Student: The target is alcohol dehydrogenase, with this sequence: MNSCDLAWQFEEAGSPLLLSSIAPPLNINENEIVVLNKAMGINPVDWKFIKANPLAWPPGFTPGVDGAGIVIETGASVPKEFIGSSVCYHQSLLLPGSFATYTVLKFQRVMRLPQSFSLSKAASLPCPMLTAIQAFNKLPSMQNKKVLVSGFGAVTKILIQLLHKNGVKIDLLSPSANKTEALSLGVNKVLREQSRCQQQYHAVFDAKGQQSATKLASYLKANGHLVCIQDRIEEPLFPAFTNSISYHEVALGSLHSYGDEQDWTELIKEGEALISLLDNQTLITDTPKVFPFEKLNEALTFSEQSNAKTVVSQSAL
The starting design is a 64-residue minibinder: VTEEEIRDLSSEERDAVERLAEDSGGGNSEEARQRRYEKFLAQRVRMRKAERDPENLKRIQKLL

Predicted complex (target, then binder):
Amino acid sequence: MNSCDLAWQFEEAGSPLLLSSIAPPLNINENEIVVLNKAMGINPVDWKFIKANPLAWPPGFTPGVDGAGIVIETGASVPKEFIGSSVCYHQSLLLPGSFATYTVLKFQRVMRLPQSFSLSKAASLPCPMLTAIQAFNKLPSMQNKKVLVSGFGAVTKILIQLLHKNGVKIDLLSPSANKTEALSLGVNKVLREQSRCQQQYHAVFDAKGQQSATKLASYLKANGHLVCIQDRIEEPLFPAFTNSISYHEVALGSLHSYGDEQDWTELIKEGEALISLLDNQTLITDTPKVFPFEKLNEALTFSEQSNAKTVVSQSAL
Amino acid sequence: VTEEEIRDLSSEERDAVERLAEDSGGGNSEEARQRRYEKFLAQRVRMRKAERDPENLKRIQKLL
Repeated sequence: MNSCDLAWQFEEAGSPLLLSSIAPPLNINENEIVVLNKAMGINPVDWKFIKANPLAWPPGFTPGVDGAGIVIETGASVPKEFIGSSVCYHQSLLLPGSFATYTVLKFQRVMRLPQSFSLSKAASLPCPMLTAIQAFNKLPSMQNKKVLVSGFGAVTKILIQLLHKNGVKIDLLSPSANKTEALSLGVNKVLREQSRCQQQYHAVFDAKGQQSATKLASYLKANGHLVCIQDRIEEPLFPAFTNSISYHEVALGSLHSYGDEQDWTELIKEGEALISLLDNQTLITDTPKVFPFEKLNEALTFSEQSNAKTVVSQSAL
Repeated sequence: VTEEEIRDLSSEERDAVERLAEDSGGGNSEEARQRRYEKFLAQRVRMRKAERDPENLKRIQKLL
């Protein structure tokens, strides 16, 4: 038994995870792969769900949505190019997650990485990057449109660059964003408070939640678009046949329960294309703060307290 | 656990239950494997019910 085969296990809501020895997975299905995890990303959903356990995870469940590593085993129907490749992925909150030596997934759920792409960087990407892609895809053909982005974090920094690359004029609403950084990513104007907004946007992308999105909807032009990256709008905000806006929600996790394989194939291809742009530095992301895998509970706390992109690594530190 | 509850699981969820029942290092008798299978299946059904419970959904959505 290899004493280096480990998993972080949930015990009860609000308690630290417990590190346990595990056996390697056996008997994978024909379309499944085993990823030997080298790095794991931390997202707010991870420490929120560990704290509250809204999904009724049993004791022994392994959390973690984002991982990156090497494919070490494939089922009989998996294309042979997968074995030995470097990948990153977003796992369902309902399935054994990334905070372990091994994760089992369908091969259609992973993004293959360019040679020598950093696995720690790759582990920081699936959740925020795929969410940014989904948000961007709500409104294709945006060239020359003016938009408002509210919030300046992992998702919106990627979204801003996608919008800018496609000819979109961007105002950023953020009390605290570094102006030089925001402009370098493609923001045209930084607004520190809502009272500086003008009613002229084709779209609002809101990363702050329903209350924020509701207030910002008044700045949309007729037939404008409200895209909620966080929460959603529960009921129309304006009388029928007045402002005539469209409401969008973005939920990466919904594909795990309600998407089909074509939906996944398309999103994964877009994710791989974006990774290629990161690899050649056409797009940029923050360097994550890296903790050793054995310090996962400290990394979860750091992520909560700092809101900085955080990764744990199996690589020797 | 009912047939309807099992039918509501995704193929990935059912495969995970089967794998966990086979891979756990308890006794290898058919009785031991069947007990693990039933345990993991019940746990999976409970998680799916929590995900879909109307009172719980708003709480889950705010945490996402």
Where do they meet?

Tutor: Nothing here is measured in a lab; the structures and the effect of each swap are all computed. The binder's second helix lies along the target's P25 to E32 stretch and reaches its K106 and R109. The third covers the target's L55, W57, P58 and F61, and the fourth meets its K48, F49, P54 and D231. Each round makes swaps in the incumbent, the best design so far.

Student: Would K62R outcompete the starting design for the target?

Tutor: Plausibly not; they are predicted to be evenly matched. The binder's K62 forms a salt bridge with the target's D231, while arginine only grazes the target's K48 and D231. Binder R59 gains contact with target A52. The bridge seems dispensable, and the starting design stays.

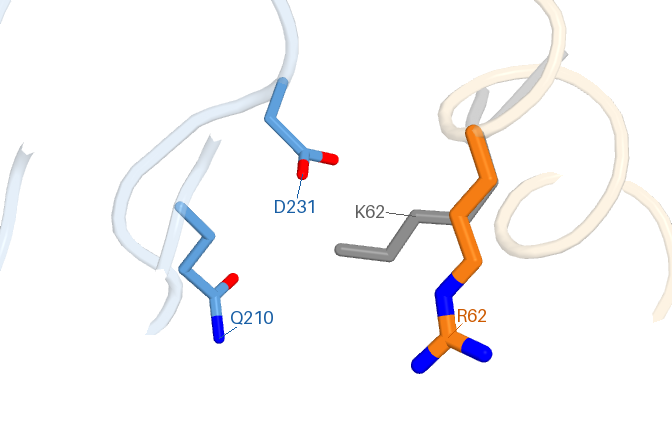
K62R near the target's Q210 and D231, with the old side chain gray, the new one orange and target residues blue. These views use one predicted model apiece and draw its polar contacts as dashes; a bond that most other predictions lack is treated as absent in the text.

Student: Is E51D favourable or unfavourable for binding?

Tutor: Neither; it looks neutral in the prediction. The binder's E51 rests on target L55 and hydrogen-bonds to target S257. The shorter aspartate loses that bond but touches both L55 and L94 of the target, and binder L64 picks up target V45. These changes may offset each other, and E51 stays.

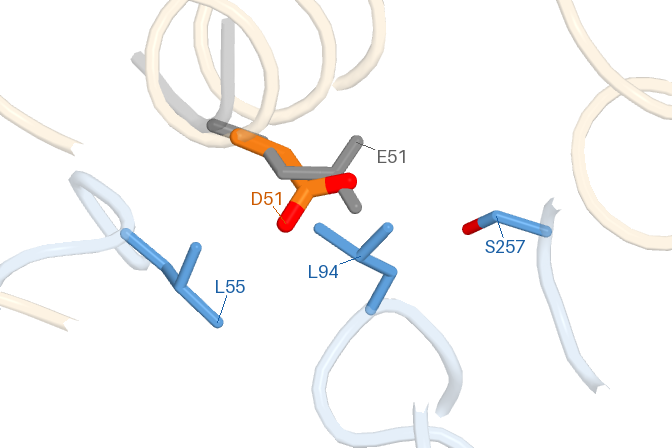
E51D with the target's L55, L94 and S257.

Student: Is S10T/D15N a stronger or weaker binder than the incumbent?

Tutor: Stronger, by the prediction, and it becomes the incumbent. The binder's D15 hydrogen-bonds to target N29 but sits near target E32, another negative charge. Neutral asparagine bonds to both, plausibly turning repulsion into attraction. Binder position 10 goes from no steady contact to brushing the target's H256 and S257, while binder E51 loses its bond to S257. The swaps come together, so neither can claim the gain alone.

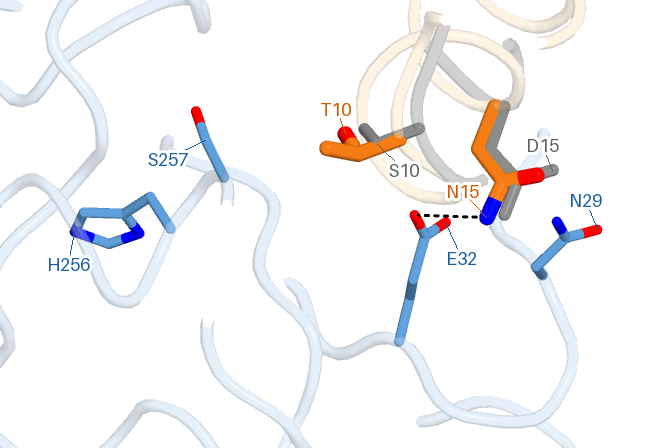
S10T/D15N with the target's N29, E32, H256 and S257.

Student: I'm worried E51W/R52A might wreck binding. Should I be?

Tutor: Yes, binding is predicted to worsen sharply, and the pair is dropped. In the incumbent, E51 lies against the target's L55 and L94, and R52 hydrogen-bonds to its Y258. The variant cannot be placed reliably on the target. Tryptophan may be too bulky, and alanine cannot make that side-chain bond, but the two effects can't be separated.

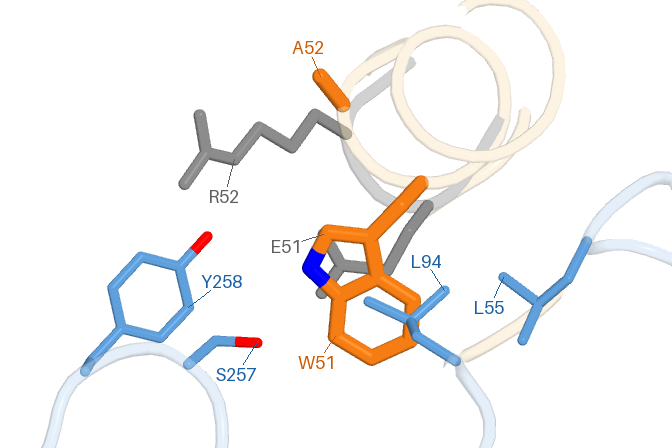
E51W/R52A with the target's L55, L94, S257 and Y258.

Student: Assume E13I/R52M is introduced. Is binding predicted to drop?

Tutor: Yes, it is predicted to drop steeply, so the incumbent stands. The binder's E13 touches target L95, and its R52 bonds to target Y258. Both charged side chains become hydrophobic, and no dependable arrangement emerges. Isoleucine beside a leucine sounds reasonable, but there are no new contacts to show which swap causes the trouble.

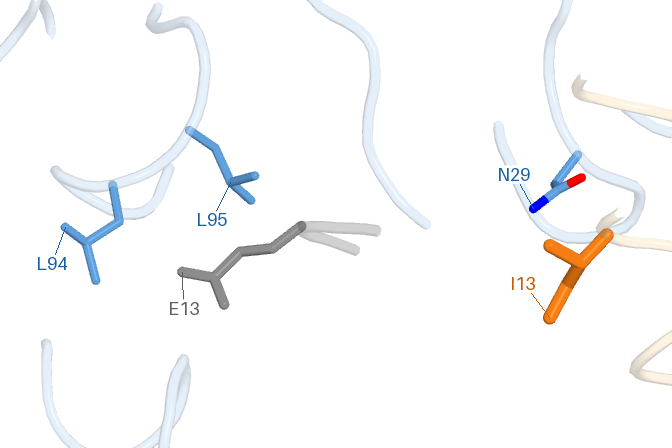
E13I, overlaid on the incumbent's pose, with the target's N29, L94 and L95.

Student: Would M47Y bind the target less well than the incumbent?

Tutor: Yes, far less well in the prediction, and M47 stays. This binder methionine nestles against the target's W57, P58 and F61; with tyrosine, the binder's placement becomes uncertain. This swap comes alone, so the loss belongs to it. A flexible chain can probably mould to those rings in a way that a rigid ring with a polar hydroxyl cannot.

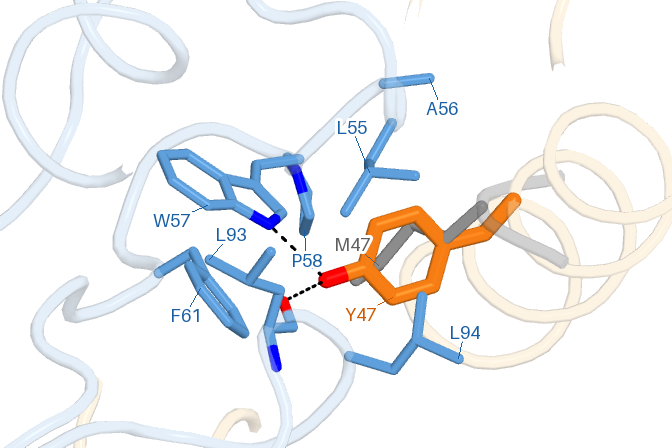
M47Y with the target's L55, A56, W57, P58, F61, L93 and L94.

Student: Would Q43F/L63R outcompete the incumbent?

Tutor: No, it is predicted to lose by a wide margin and is discarded. The binder's Q43 leans on target P58. Its L63 sits against the target's K48, F49 and P54, with a backbone hydrogen bond to K48. The variant has no trustworthy fit. Arginine would bring positive charge to a largely oily patch beside a lysine, though crowding by phenylalanine could also be responsible.

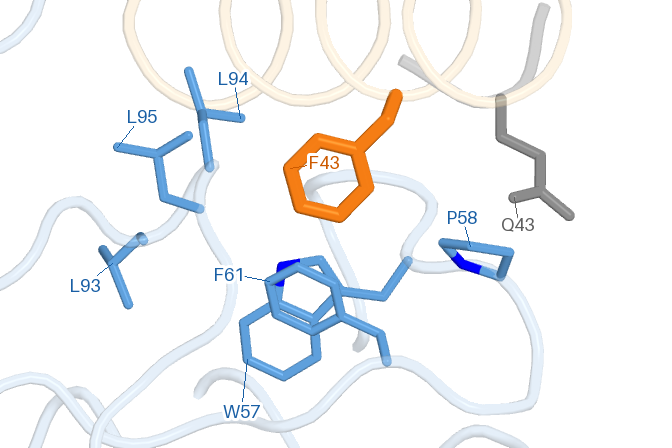
Q43F, overlaid on the incumbent's pose, with the target's W57, P58, F61, L93, L94 and L95.

Student: Is R44Q favourable or unfavourable?

Tutor: Favourable for predicted binding, and it carries forward. The binder's R44 hydrogen-bonds to the backbone of target L94 and touches target L95. Glutamine keeps the bond and gives up the L95 contact, while binder E13 gains target L94 and binder L64 gains target V45. A shorter, uncharged partner may suit this leucine-rich loop and let the binder settle against it.

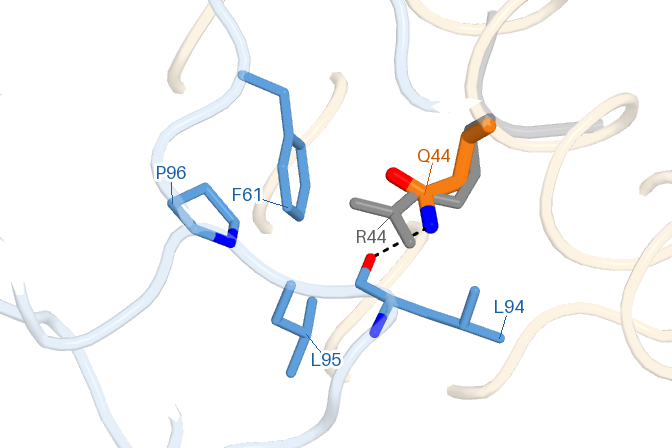
R44Q with the target's F61, L94, L95 and P96.

Student: Is L57R stronger or weaker than the incumbent?

Tutor: It is predicted to be stronger, and it takes over. Neither leucine nor arginine at this position in the binder's fourth helix makes steady contact with the target. Binder E51 does gain a hydrogen bond to target Y258, so the effect may be indirect, but local contacts don't explain it.

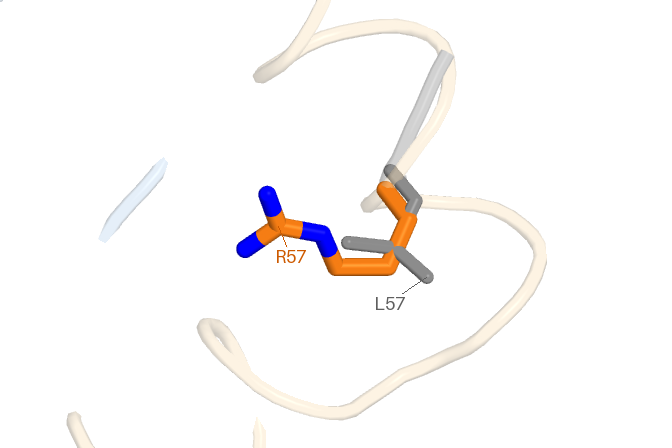
L57R, with no target residue close enough to be drawn.

Student: Should I worry that R52V/Q61H might wreck binding?

Tutor: No, it seems to leave predicted binding alone, and the incumbent stays. By now the binder's R52 only skims target Y258, as does valine. Binder Q61 hydrogen-bonds to the target's D231 and E234; histidine keeps only D231. Binder E51 also loses its bond to Y258. Arginine at 52 thus looks dispensable in this design, which cautions against blaming the earlier losses on its removal alone.

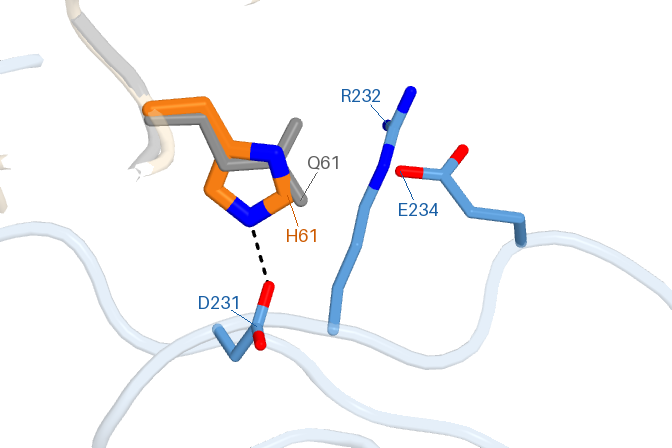
Q61H with the target's D231, R232 and E234.

Student: Suppose A50E is introduced. Is binding predicted to drop?

Tutor: No, it is predicted to stay level, so A50 remains. Alanine and glutamate at this binder position both rest on target L55. Glutamate may offer its carbon stem to the leucine while leaving its charge in water.

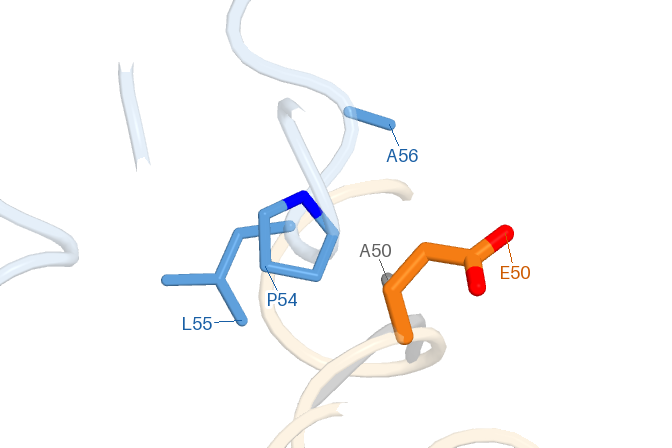
A50E with the target's P54, L55 and A56.

Student: Would S11D/E22S bind less well than the incumbent?

Tutor: No, about as well in the prediction, and it isn't adopted. The binder's S11 hydrogen-bonds to target K106, whereas aspartate hardly reaches it despite the opposite charge. Serine at binder position 22 touches target N27 as glutamate does, and binder Q61 no longer presses against target D231. A nearby opposite charge doesn't guarantee a salt bridge.

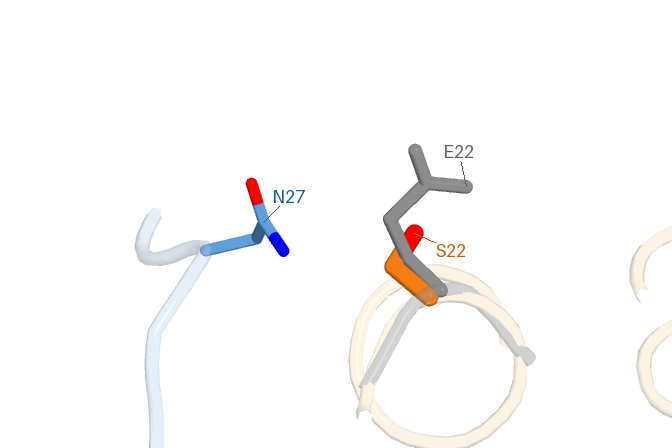
E22S with the target's N27.

Student: Would R48Y/L63F outcompete the incumbent?

Tutor: No, the prediction puts it far behind, and it is set aside. The binder's R48 hydrogen-bonds to target S257, and its L63 fits against the target's K48, F49 and P54. With both rings introduced, no convincing complex forms in the model. Phenylalanine is hydrophobic like leucine, so if position 63 is responsible in both rounds that change it, shape matters as well as charge. Neither round isolates it.

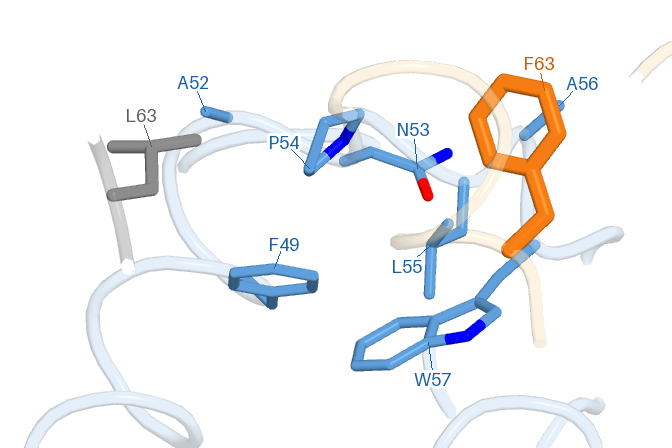
L63F, overlaid on the incumbent's pose, with the target's F49, A52, N53, P54, L55, A56 and W57.

Student: Is S11W/A50L favourable or unfavourable?

Tutor: Neither; predicted binding is about unchanged, and the incumbent holds. Tryptophan trades binder S11's bond to target K106 for contact across the target's N29, N31, E32 and K106. Leucine at binder position 50 adds target A56 to L55. Elsewhere, binder M47 exchanges target P58 for L94, binder E12 loses its salt bridge to target K106, and binder L63 loses its backbone bond to target K48. There seems to be room for bulk, but the losses may cancel the gains.

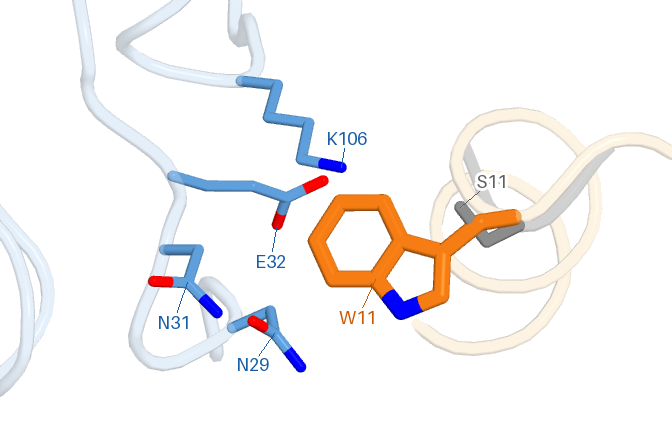
S11W with the target's N29, N31, E32 and K106.

Student: Is E22A stronger or weaker than the incumbent?

Tutor: Neither; it is predicted to be about on par, so E22 stays. Alanine still touches target N27, as glutamate and serine do, suggesting that this binder position needs neither length nor charge.

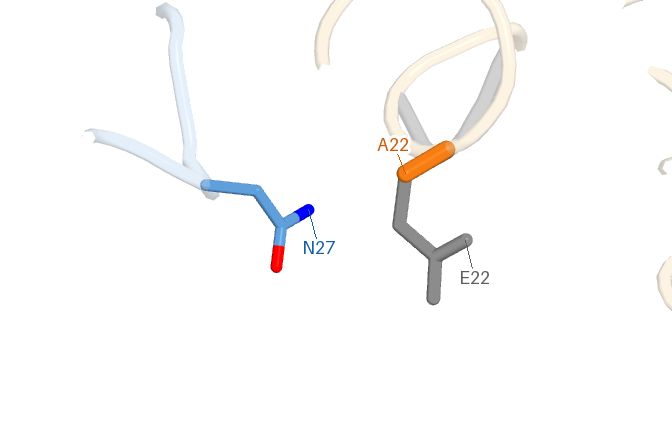
E22A with the target's N27.

Student: Which design comes out best overall?

Tutor: The one carrying S10T/D15N/R44Q/L57R. It is predicted to bind far better than the start, with a confidently modelled interface. Its sequence is: VTEEEIRDLTSEERNAVERLAEDSGGGNSEEARQRRYEKFLAQQVRMRKAERDPENRKRIQKLL

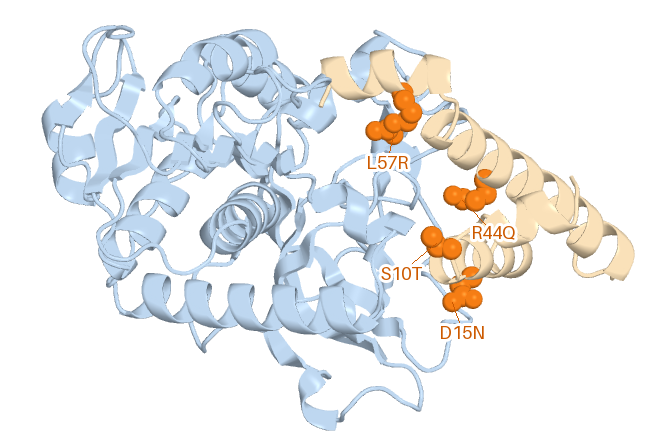
The whole final complex, with the target pale blue, the binder pale orange and side chains that differ from the start as orange spheres.

Student: So what does this target want from a binder?

Tutor: The predictions favour a close hydrophobic fit with polar contacts around it. The clearest case is flexible methionine at binder position 47, against the target's W57, P58 and F61. Leucine at binder position 63, on the target's F49 and P54, also looks worth keeping, though that evidence comes from paired swaps.

They favour neutral amides at binder position 44, bonding to the backbone of target L94, and probably at 15, beside the target's N29 and E32. The best design also keeps salt bridges from binder E12 to the target's K106 and R109, and from binder R19 to target E32, though no swap tests these. Arginine is preferred to leucine at binder position 57, for unclear reasons.

Binder positions 11, 22, 50 and 62 tolerate the swaps tried, as do 52 and 61 when changed together to valine and histidine. The predictions argue against tyrosine at 47 and, less firmly, against an acid facing target E32, isoleucine at binder position 13, or aromatic rings at binder positions 43, 48, 51 and 63.